# Designing a minibinder for a Metabacillus 2Fe-2S protein

The target is a 2Fe-2S iron-sulfur cluster-binding protein from Metabacillus.

Target sequence: MIPVVYWEPTKKTYPVERDRVLLQSLLQKGAPVEFECQFGHCRKCIVHLKEGFVRHEDSQGITEEEKKQGFILLCSAKPCSENLSLAPLKND

Starting binder sequence: PSVEVNVEVKNGEYIVVIRIRDGGEDIWIRRRSSSRRISRRIIRMMRREGFPEYIIREVERLLREALQ

Structure prediction before any mutation:
């Protein structure tokens, strides 16, 4: 079954691929996600994982404590469950 | 392999965070539910995704301890 991301602000769903980082799948499907470097050095693609399983690659752009709080880098995380719920960081 | 489990209760909901590190993989699981059955649902989802049984048993043990 194809995994699906629920994007909480718009309440829309996007099919994603297990073998691709979430950023690429979401951009390809037109989700309103932000990015800059795509190499995990910056934090532009950071989002909050509300529910779901992800496989997160090592990255300099996010700390272990931030991951414990539910934050992930879309450019470094692949889906590892059939359903995920993601939300952007709050406005600054 | 390393398994860590954290359970918090906020606004009447369990928030469960699980980290699994095995062979260079770093897997994060997050789920929230008002039901105490949250652990059974997480375990069912892990089996459906094909996690090895020894990892599932460790997660189950840690969840049982954290939800006492």
């Amino acid at each position: 079954m194809i995994p699906v991301v629920y994007w909480e602000p718009t309440k829309k769903t996007y099919p994603v691929e297990r073998d691709r980082v979430l950023l690429q799948s979401l951009l390809q499907k037109g989700a309103p996600v932000e990015f800059e470097c795509q190499f995990g050095h910056c934090r532009k693609c950071i989002v909050h994982l509300k529910e779901g399983f992800v496989r997160h690659e090592d990255s300099q752009g996010i700390t272990e404590e931030e991951k414990k709080q539910g934050f992930i880098l879309l450019c470094s995380a692949k889906p590892c469950s059939e359903n995920l719920s993601l939300a952007p960081l709050k406005n600054d | 392999p390393s398994v860590e489990v954290n359970v918090e209760v906020k606004n009447g909901e369990y928030i469960v965070v699980i980290r699994i590190r095995d062979g260079g993989e770093d897997i994060w699981i997050r789920r929230r539910s008002s039901s105490r059955r949250i652990s059974r649902r997480i375990i069912r989802m892990m089996r459906r995704e094909g996690f090895p049984e020894y990892i599932i048993r460790e997660v189950e043990r840690l969840l049982r301890e954290a939800l006492q």

All structures and binding outcomes here are computed predictions, not measurements.

## The binder's third strand and its neighbors

Q: The binder's Val17 grazes target Lys68, and Ile29, in its third strand, rests on target Phe53. What do Val17Glu and Ile29Leu do?

A: The variant is predicted to bind much more weakly than the starting design. Leu29 still meets Phe53 and adds target Gly52, while Glu17 only brushes target Lys68 and Gly70. These contacts explain little, though both changes remove a beta-branched residue, a type that suits strands.

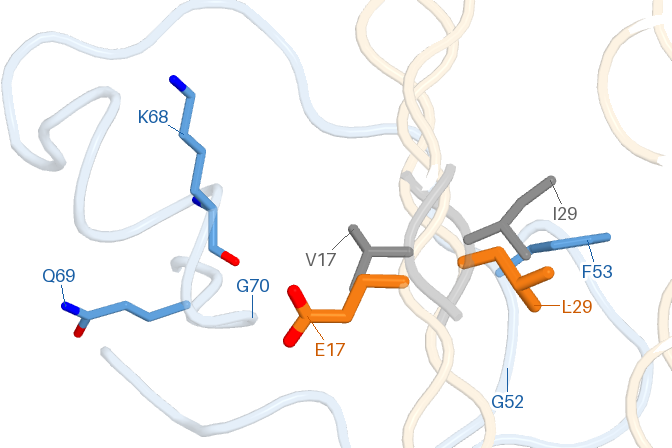
Ile29Leu and Val17Glu near target Gly52, Phe53 and Lys68, with old side chains gray, new ones orange and target residues blue. These views use one predicted model apiece and draw its polar contacts as dashes; the text goes by what most predictions agree on, which may be fewer bonds.

Q: Binder Asp26 forms a salt bridge with target Lys67, and Glu49, in the first helix, forms one with target Arg18. How do Asp26Thr and Glu49Gln fare?

A: They make a poorer predicted binder. Thr26 keeps a backbone hydrogen bond to target His56, and Gln49 hydrogen-bonds to Arg18, but both salt bridges are gone. Neutral groups probably hold these positive partners less well.

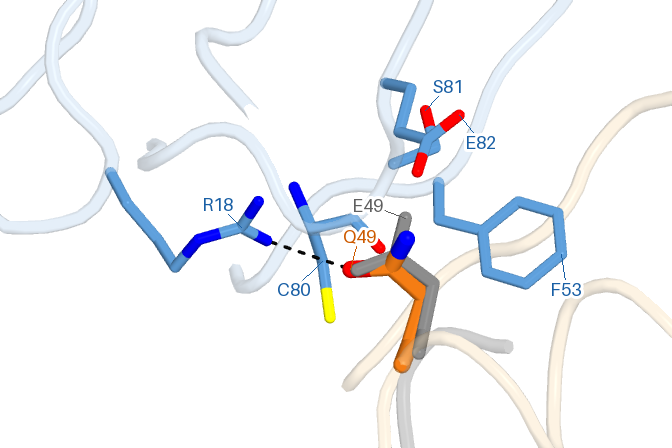
Glu49Gln beside target Arg18, Cys80, Ser81 and Glu82.

Q: Binder Arg32 lies against target Glu51, close to the positive charge of target Lys50. What comes of Arg32Val?

A: This design is predicted to bind more tightly and becomes the current lead. Val32 makes a backbone hydrogen bond to Glu51, and binder Arg21 and Gly24 pick up target Asp58. Removing the repulsion with Lys50 likely helps the strand settle.

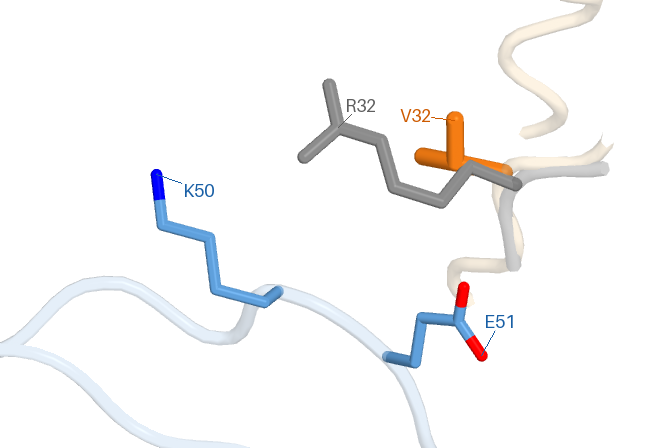
Arg32Val next to target Lys50 and Glu51.

Q: Binder Trp28 pairs its backbone with target Val54 and leans on target Lys67 and Lys68, while Val32 bonds to target Glu51. What about Trp28Phe with Val32His?

A: Predicted binding is far weaker. Both backbone bonds survive, but Phe28 lies against target Val54, His56 and Lys67, leaving Lys68. The smaller ring may cover the lysines' carbon chains less well, although His32 could also be responsible.

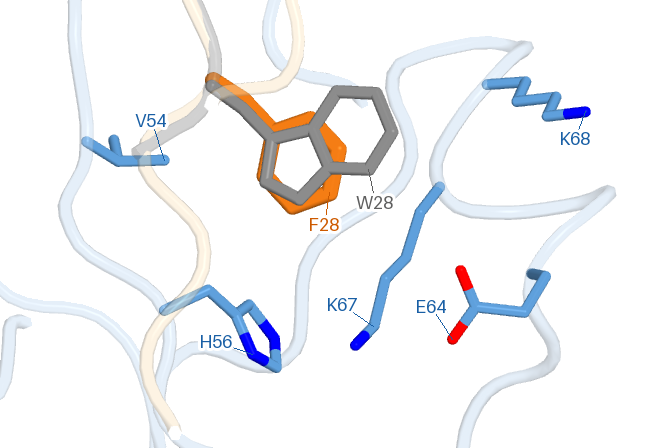
Trp28Phe among target Val54, His56, Lys67 and Lys68.

Q: Binder Glu25 has a salt bridge to target Arg55, and the loop residue Phe51 touches target Phe53. Where do Glu25Asp and Phe51Tyr leave the design?

A: It is predicted to bind more weakly. Asp25 and Tyr51 keep those contacts, but the binder's links to target Asp58 and Val32's bond to target Glu51 disappear. A shorter acid or an added hydroxyl may nudge the strand out of place.

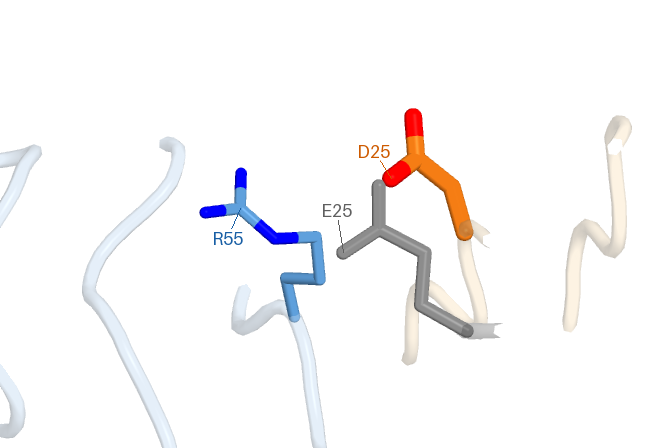
Glu25Asp at target Arg55, with the old binder laid onto the new pose.

Q: Binder Arg30 hydrogen-bonds to the backbone of target Leu49, Lys50 and Gly52, and Glu49 pairs with target Arg18. What if Arg30Glu and Glu49Lys reverse both charges?

A: The result is a much poorer predicted binder, with no reliable docked structure. Glutamate presumably cannot replace arginine's hydrogen-bond donors, and lysine would face a like charge in Arg18.

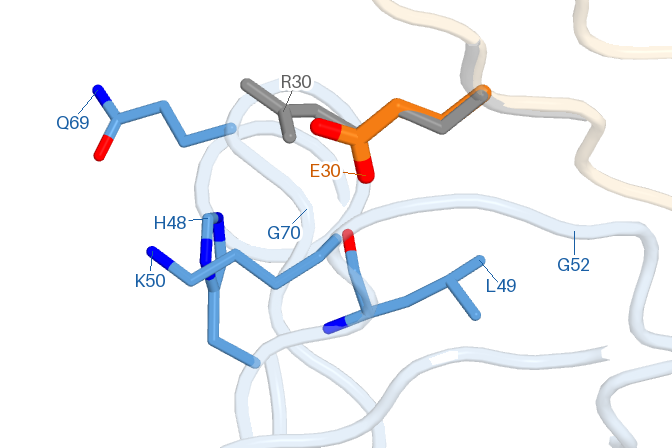
Arg30Glu near target Leu49, Lys50 and Gly52, with the variant laid onto the earlier pose.

Q: Binder Gly24, in the loop before the third strand, makes a backbone bond with target Asp58, and Glu25 holds target Arg55. What follows from Gly24Ala and Glu25Ala?

A: The design is expected to bind far more weakly. Ala24 has no lasting target contact, and Ala25 only skims Arg55. Losing the salt bridge is a plausible cause, and the loop may also need glycine's flexibility.

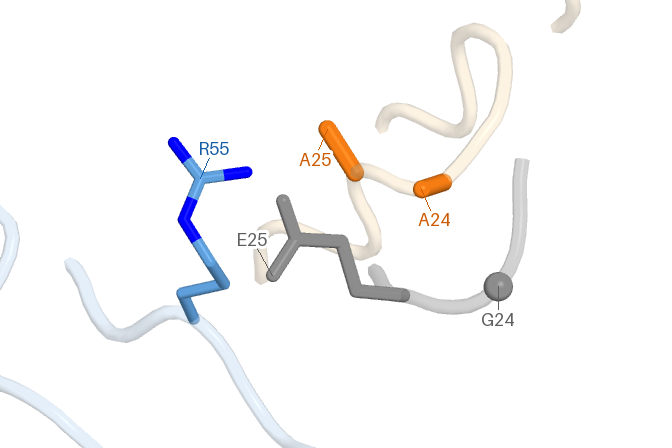
Glu25Ala and Gly24Ala near target Arg55, with the old binder laid onto the new pose.

## The helices and the strand beside them

Q: Binder Arg31 forms a salt bridge with target Glu51, while Val59, in the second helix, makes no regular target contact. How do Arg31Ala and Val59Ala turn out?

A: They give a better predicted binder, now the current lead. Ala31 hardly touches the target and Ala59 stays clear, but binder Arg41 takes over the bridge to Glu51. The links to target Asp58 vanish, so they seem dispensable. Neither change can be credited alone.

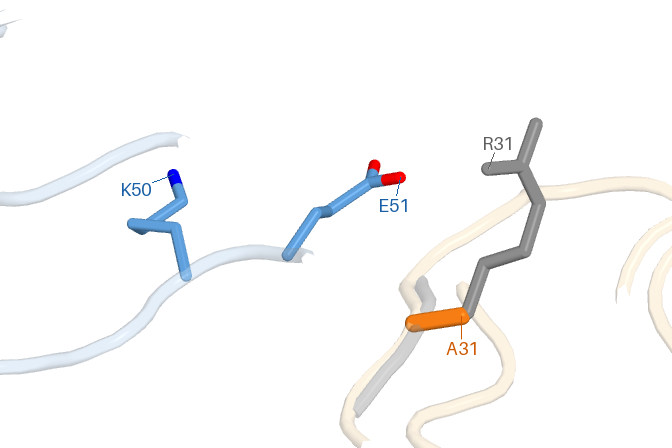
Arg31Ala beside target Lys50 and Glu51.

Q: In the binder's first helix, Arg41 now pairs with target Glu51 and Met46 sits against target Phe53. What is the effect of Arg41Asn and Met46Gly?

A: Binding is predicted to be much weaker, and the binder docks differently. Asn41 meets Phe53, while Gly46 loses touch with the target. Glycine removes a hydrophobic contact and tends to destabilize helices, making it a reasonable suspect.

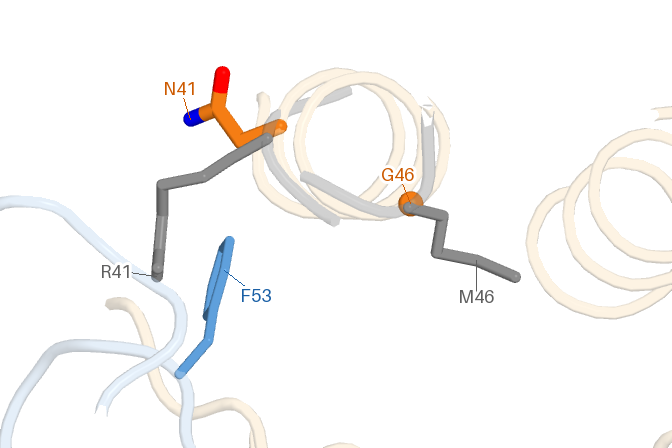
Arg41Asn and Met46Gly around target Phe53, with the old binder laid onto the new pose.

Q: Binder Glu25 and Arg41 bridge to target Arg55 and Glu51, respectively. What happens with Glu25Ser and Arg41Lys?

A: This is a far poorer predicted binder. Ser25 leaves the interface and Lys41 moves onto target Phe53. The strand pairing slips by two residues: binder Trp28 now bonds with target His56, and Arg30 with target Val54. The lost salt bridges may have kept the strands aligned.

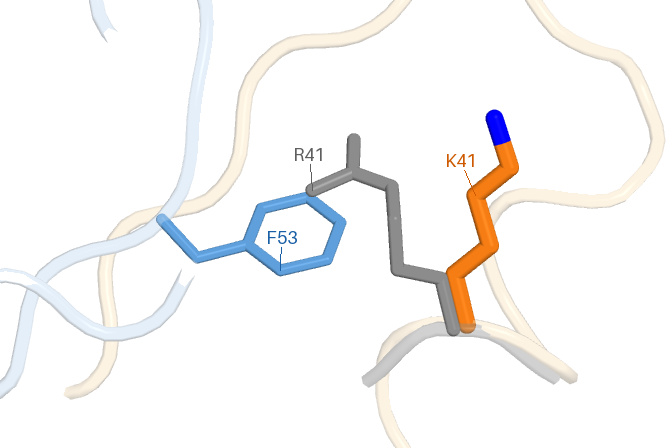
Arg41Lys near target Phe53, with the old binder laid onto the new pose.

## Along the paired strands

Q: Binder Arg30 bonds to target Leu49, Lys50 and Gly52, and binder Phe51 contacts target Phe53. What do Arg30Tyr and Phe51Val bring?

A: The variant is predicted to bind more weakly, in a different pose. Val51 makes no consistent contact. Tyr30 pairs with target Val54 and nestles against target His56, Lys67 and Ile72, perhaps because its ring prefers that patch and cannot reproduce arginine's hydrogen bonds.

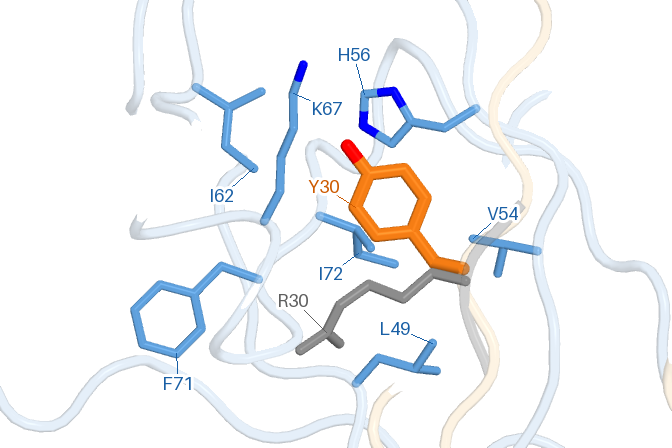
Arg30Tyr among target Val54, His56, Lys67 and Ile72, with the old binder laid onto the new pose.

Q: Binder Glu25 lies along target Arg55 and pairs with its charge. What does Glu25Gln do by itself?

A: It leaves a much poorer predicted binder. Gln25 loses Arg55, and the strands slip as they did in the Ser25 variant. Because glutamine is nearly glutamate's size, the negative charge appears to be what holds the alignment.

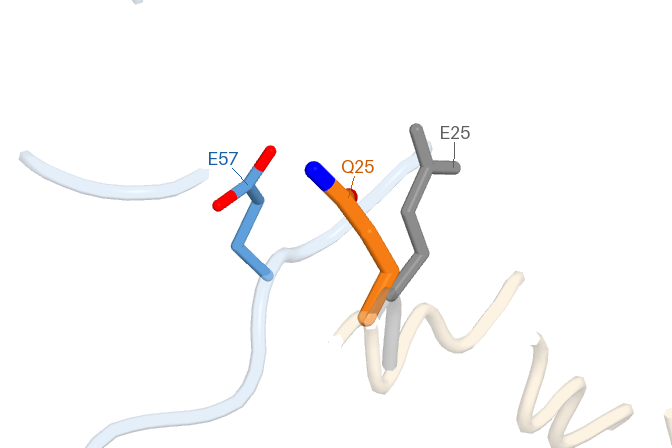
Glu25Gln near target Glu57, with the old binder laid onto the new pose.

Q: Binder Val17 just reaches target Lys68, while Arg30 grips the target backbone around Leu49. How does Val17Ile fare alongside Arg30Tyr?

A: Weaker binding is predicted, with an altered pose. Ile17 rests on target Lys67 and Lys68, and Tyr30 again pairs with target Val54. Both Tyr30 variants move this way, suggesting that Arg30 also helps position the strand.

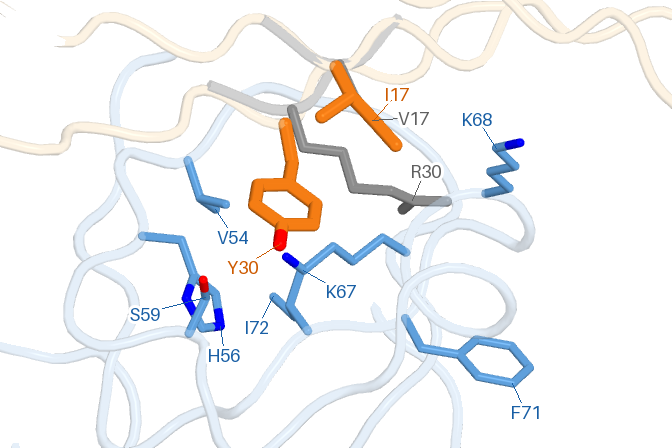
Arg30Tyr and Val17Ile near target Val54, His56, Lys67 and Lys68, with the old binder laid onto the new pose.

## Around target Phe53, Glu51 and Glu82

Q: The binder's Pro1 has no stable target contact, and Met45 lies on target Phe53. What comes of Pro1Ser and Met45Glu?

A: The design is predicted to bind more tightly and takes over as the current lead. Ser1 stays out of the interface, and Glu45 still touches Phe53, presumably through its carbon chain. Binder Arg30 gains contact with target Lys50, and binder Phe51 with target Cys80. These small adjustments do not reveal which change helps.

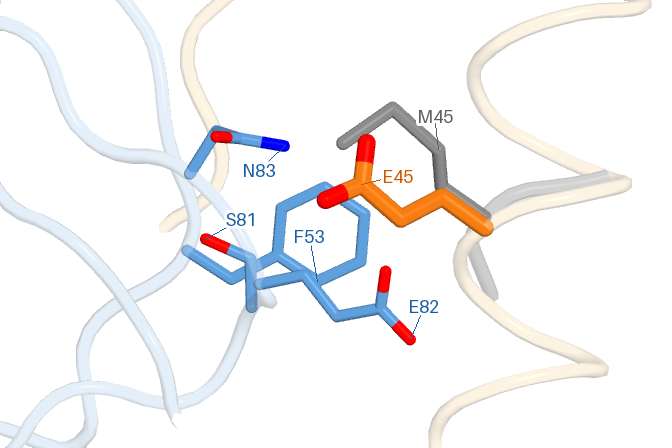
Met45Glu beside target Phe53, Ser81 and Glu82.

Q: Binder Arg48 makes a salt bridge with target Glu82. What does Arg48Ala do?

A: Predicted binding is about the same, so the current lead stays. Ala48 no longer reaches the target, and binder Glu49 loses its hydrogen bond to Glu82's backbone. This bridge probably contributes little, as is common for charges exposed to water.

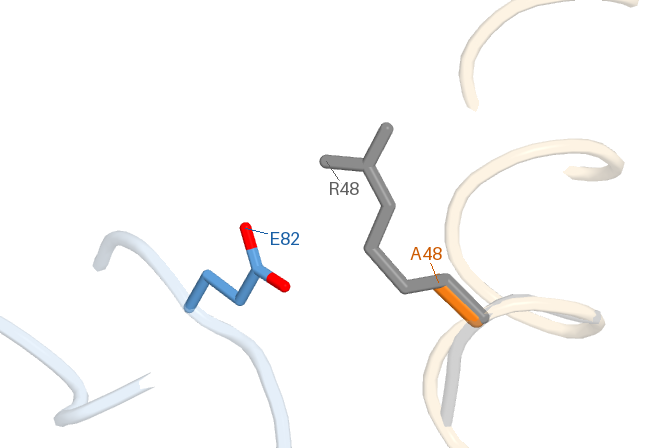
Arg48Ala opposite target Glu82.

Q: Binder Arg41 still pairs with target Glu51. How does Arg41Asn fare alone?

A: There is little difference in predicted binding. Asn41 makes no lasting contact, and binder Val32's bond to Glu51 also goes. That points to Met46Gly as the likelier cause of the earlier paired loss, although the current lead has since changed.

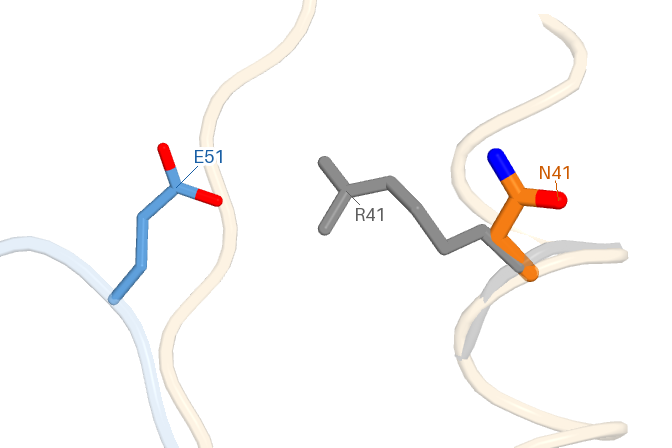
Arg41Asn opposite target Glu51.

Q: Binder Glu45 rests on target Phe53. What happens with Glu45Gln?

A: The variant is a comparable predicted binder and is not kept. Gln45 retains the Phe53 contact, with minor reshuffling around target Cys80. Unlike position 25, this site seems not to need a charge.

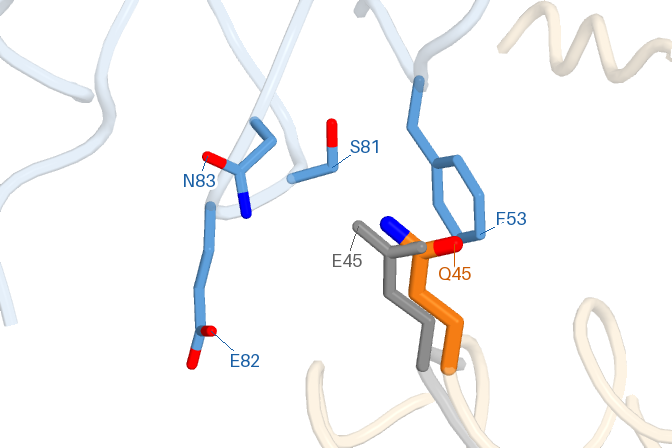
Glu45Gln beside target Phe53, Ser81 and Glu82.

Q: Binder Ile29 touches target Phe53, and Glu49 bridges to target Arg18. What about Ile29Asn with Glu49Gln?

A: This pair is predicted to bind more weakly. Asn29 stays on Phe53 and hydrogen-bonds to the backbone of target Gly52, while Gln49 reduces the salt bridge to a hydrogen bond. Either a polar group against the ring or the missing charge could account for it.

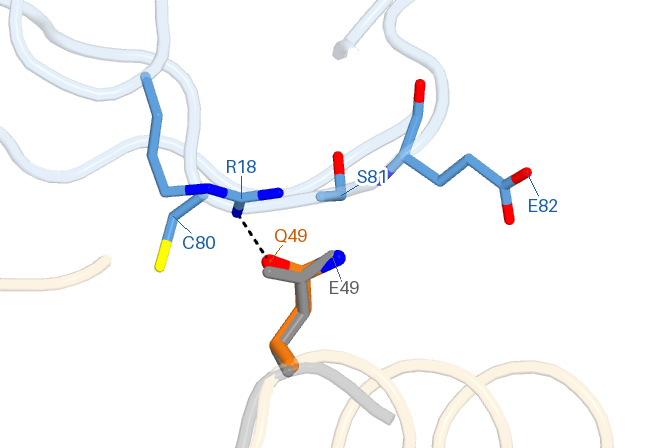
Glu49Gln near target Arg18, Cys80, Ser81 and Glu82.

Q: Binder Val32 has a backbone bond to target Glu51, and Glu45 meets target Phe53. Where do Val32Ile and Glu45Gln lead?

A: Predicted binding is essentially unchanged, and the current lead stands. Ile32 keeps the bond and adds contact with target Lys50, while Gln45 remains on Phe53. Either uncharged, branched side chain seems to suit position 32.

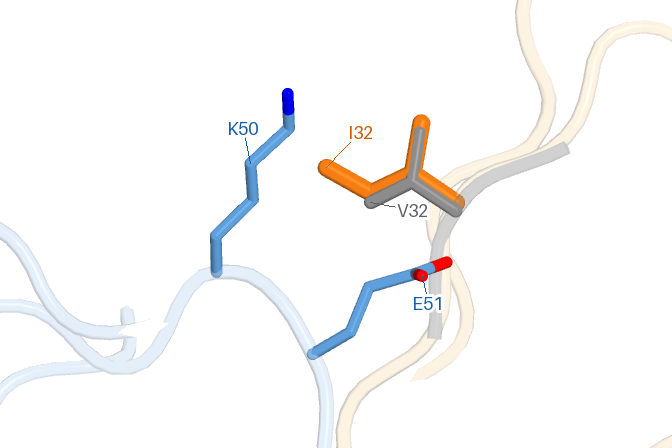
Val32Ile next to target Lys50 and Glu51.

## What this target wants from a binder

The best design carries Pro1Ser, Arg31Ala, Arg32Val, Met45Glu and Val59Ala. It has a confidently modelled interface and is predicted to bind much more tightly than the starting design.

Final binder sequence: SSVEVNVEVKNGEYIVVIRIRDGGEDIWIRAVSSSRRISRRIIREMRREGFPEYIIREAERLLREALQ

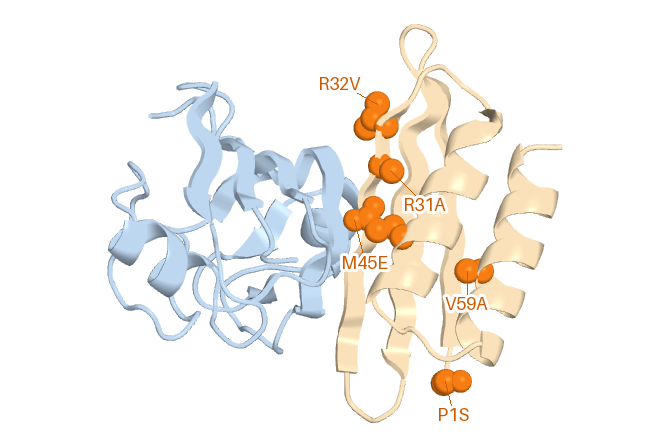
The final complex, with the target pale blue, the binder pale orange and side chains that differ from the start as orange spheres.

The predictions favor a binder strand paired with the target's, with backbone bonds from binder positions 26, 28 and 30 to target His56, Val54 and Gly52. The clearest side-chain requirement is glutamate at binder position 25, facing target Arg55. Arginine at 30 appears to secure the other end, and valine or isoleucine at 32 avoids a like charge beside target Lys50.

On evidence from paired changes, the predictions also favor binder Trp28 against target Lys67 and Lys68, binder Glu49 facing target Arg18, and the hydrophobic binder residues Ile29, Met46 and Phe51 around target Phe53. Position 45 accepts glutamate or glutamine, and the salt bridges from binder Arg41 and Arg48 each look optional.

Avoid neutralizing position 25 or restoring arginine at 32, and be wary of tyrosine at 30, glycine at 46 and losing the acid at 49. Contacts that keep the strands aligned seem to matter most.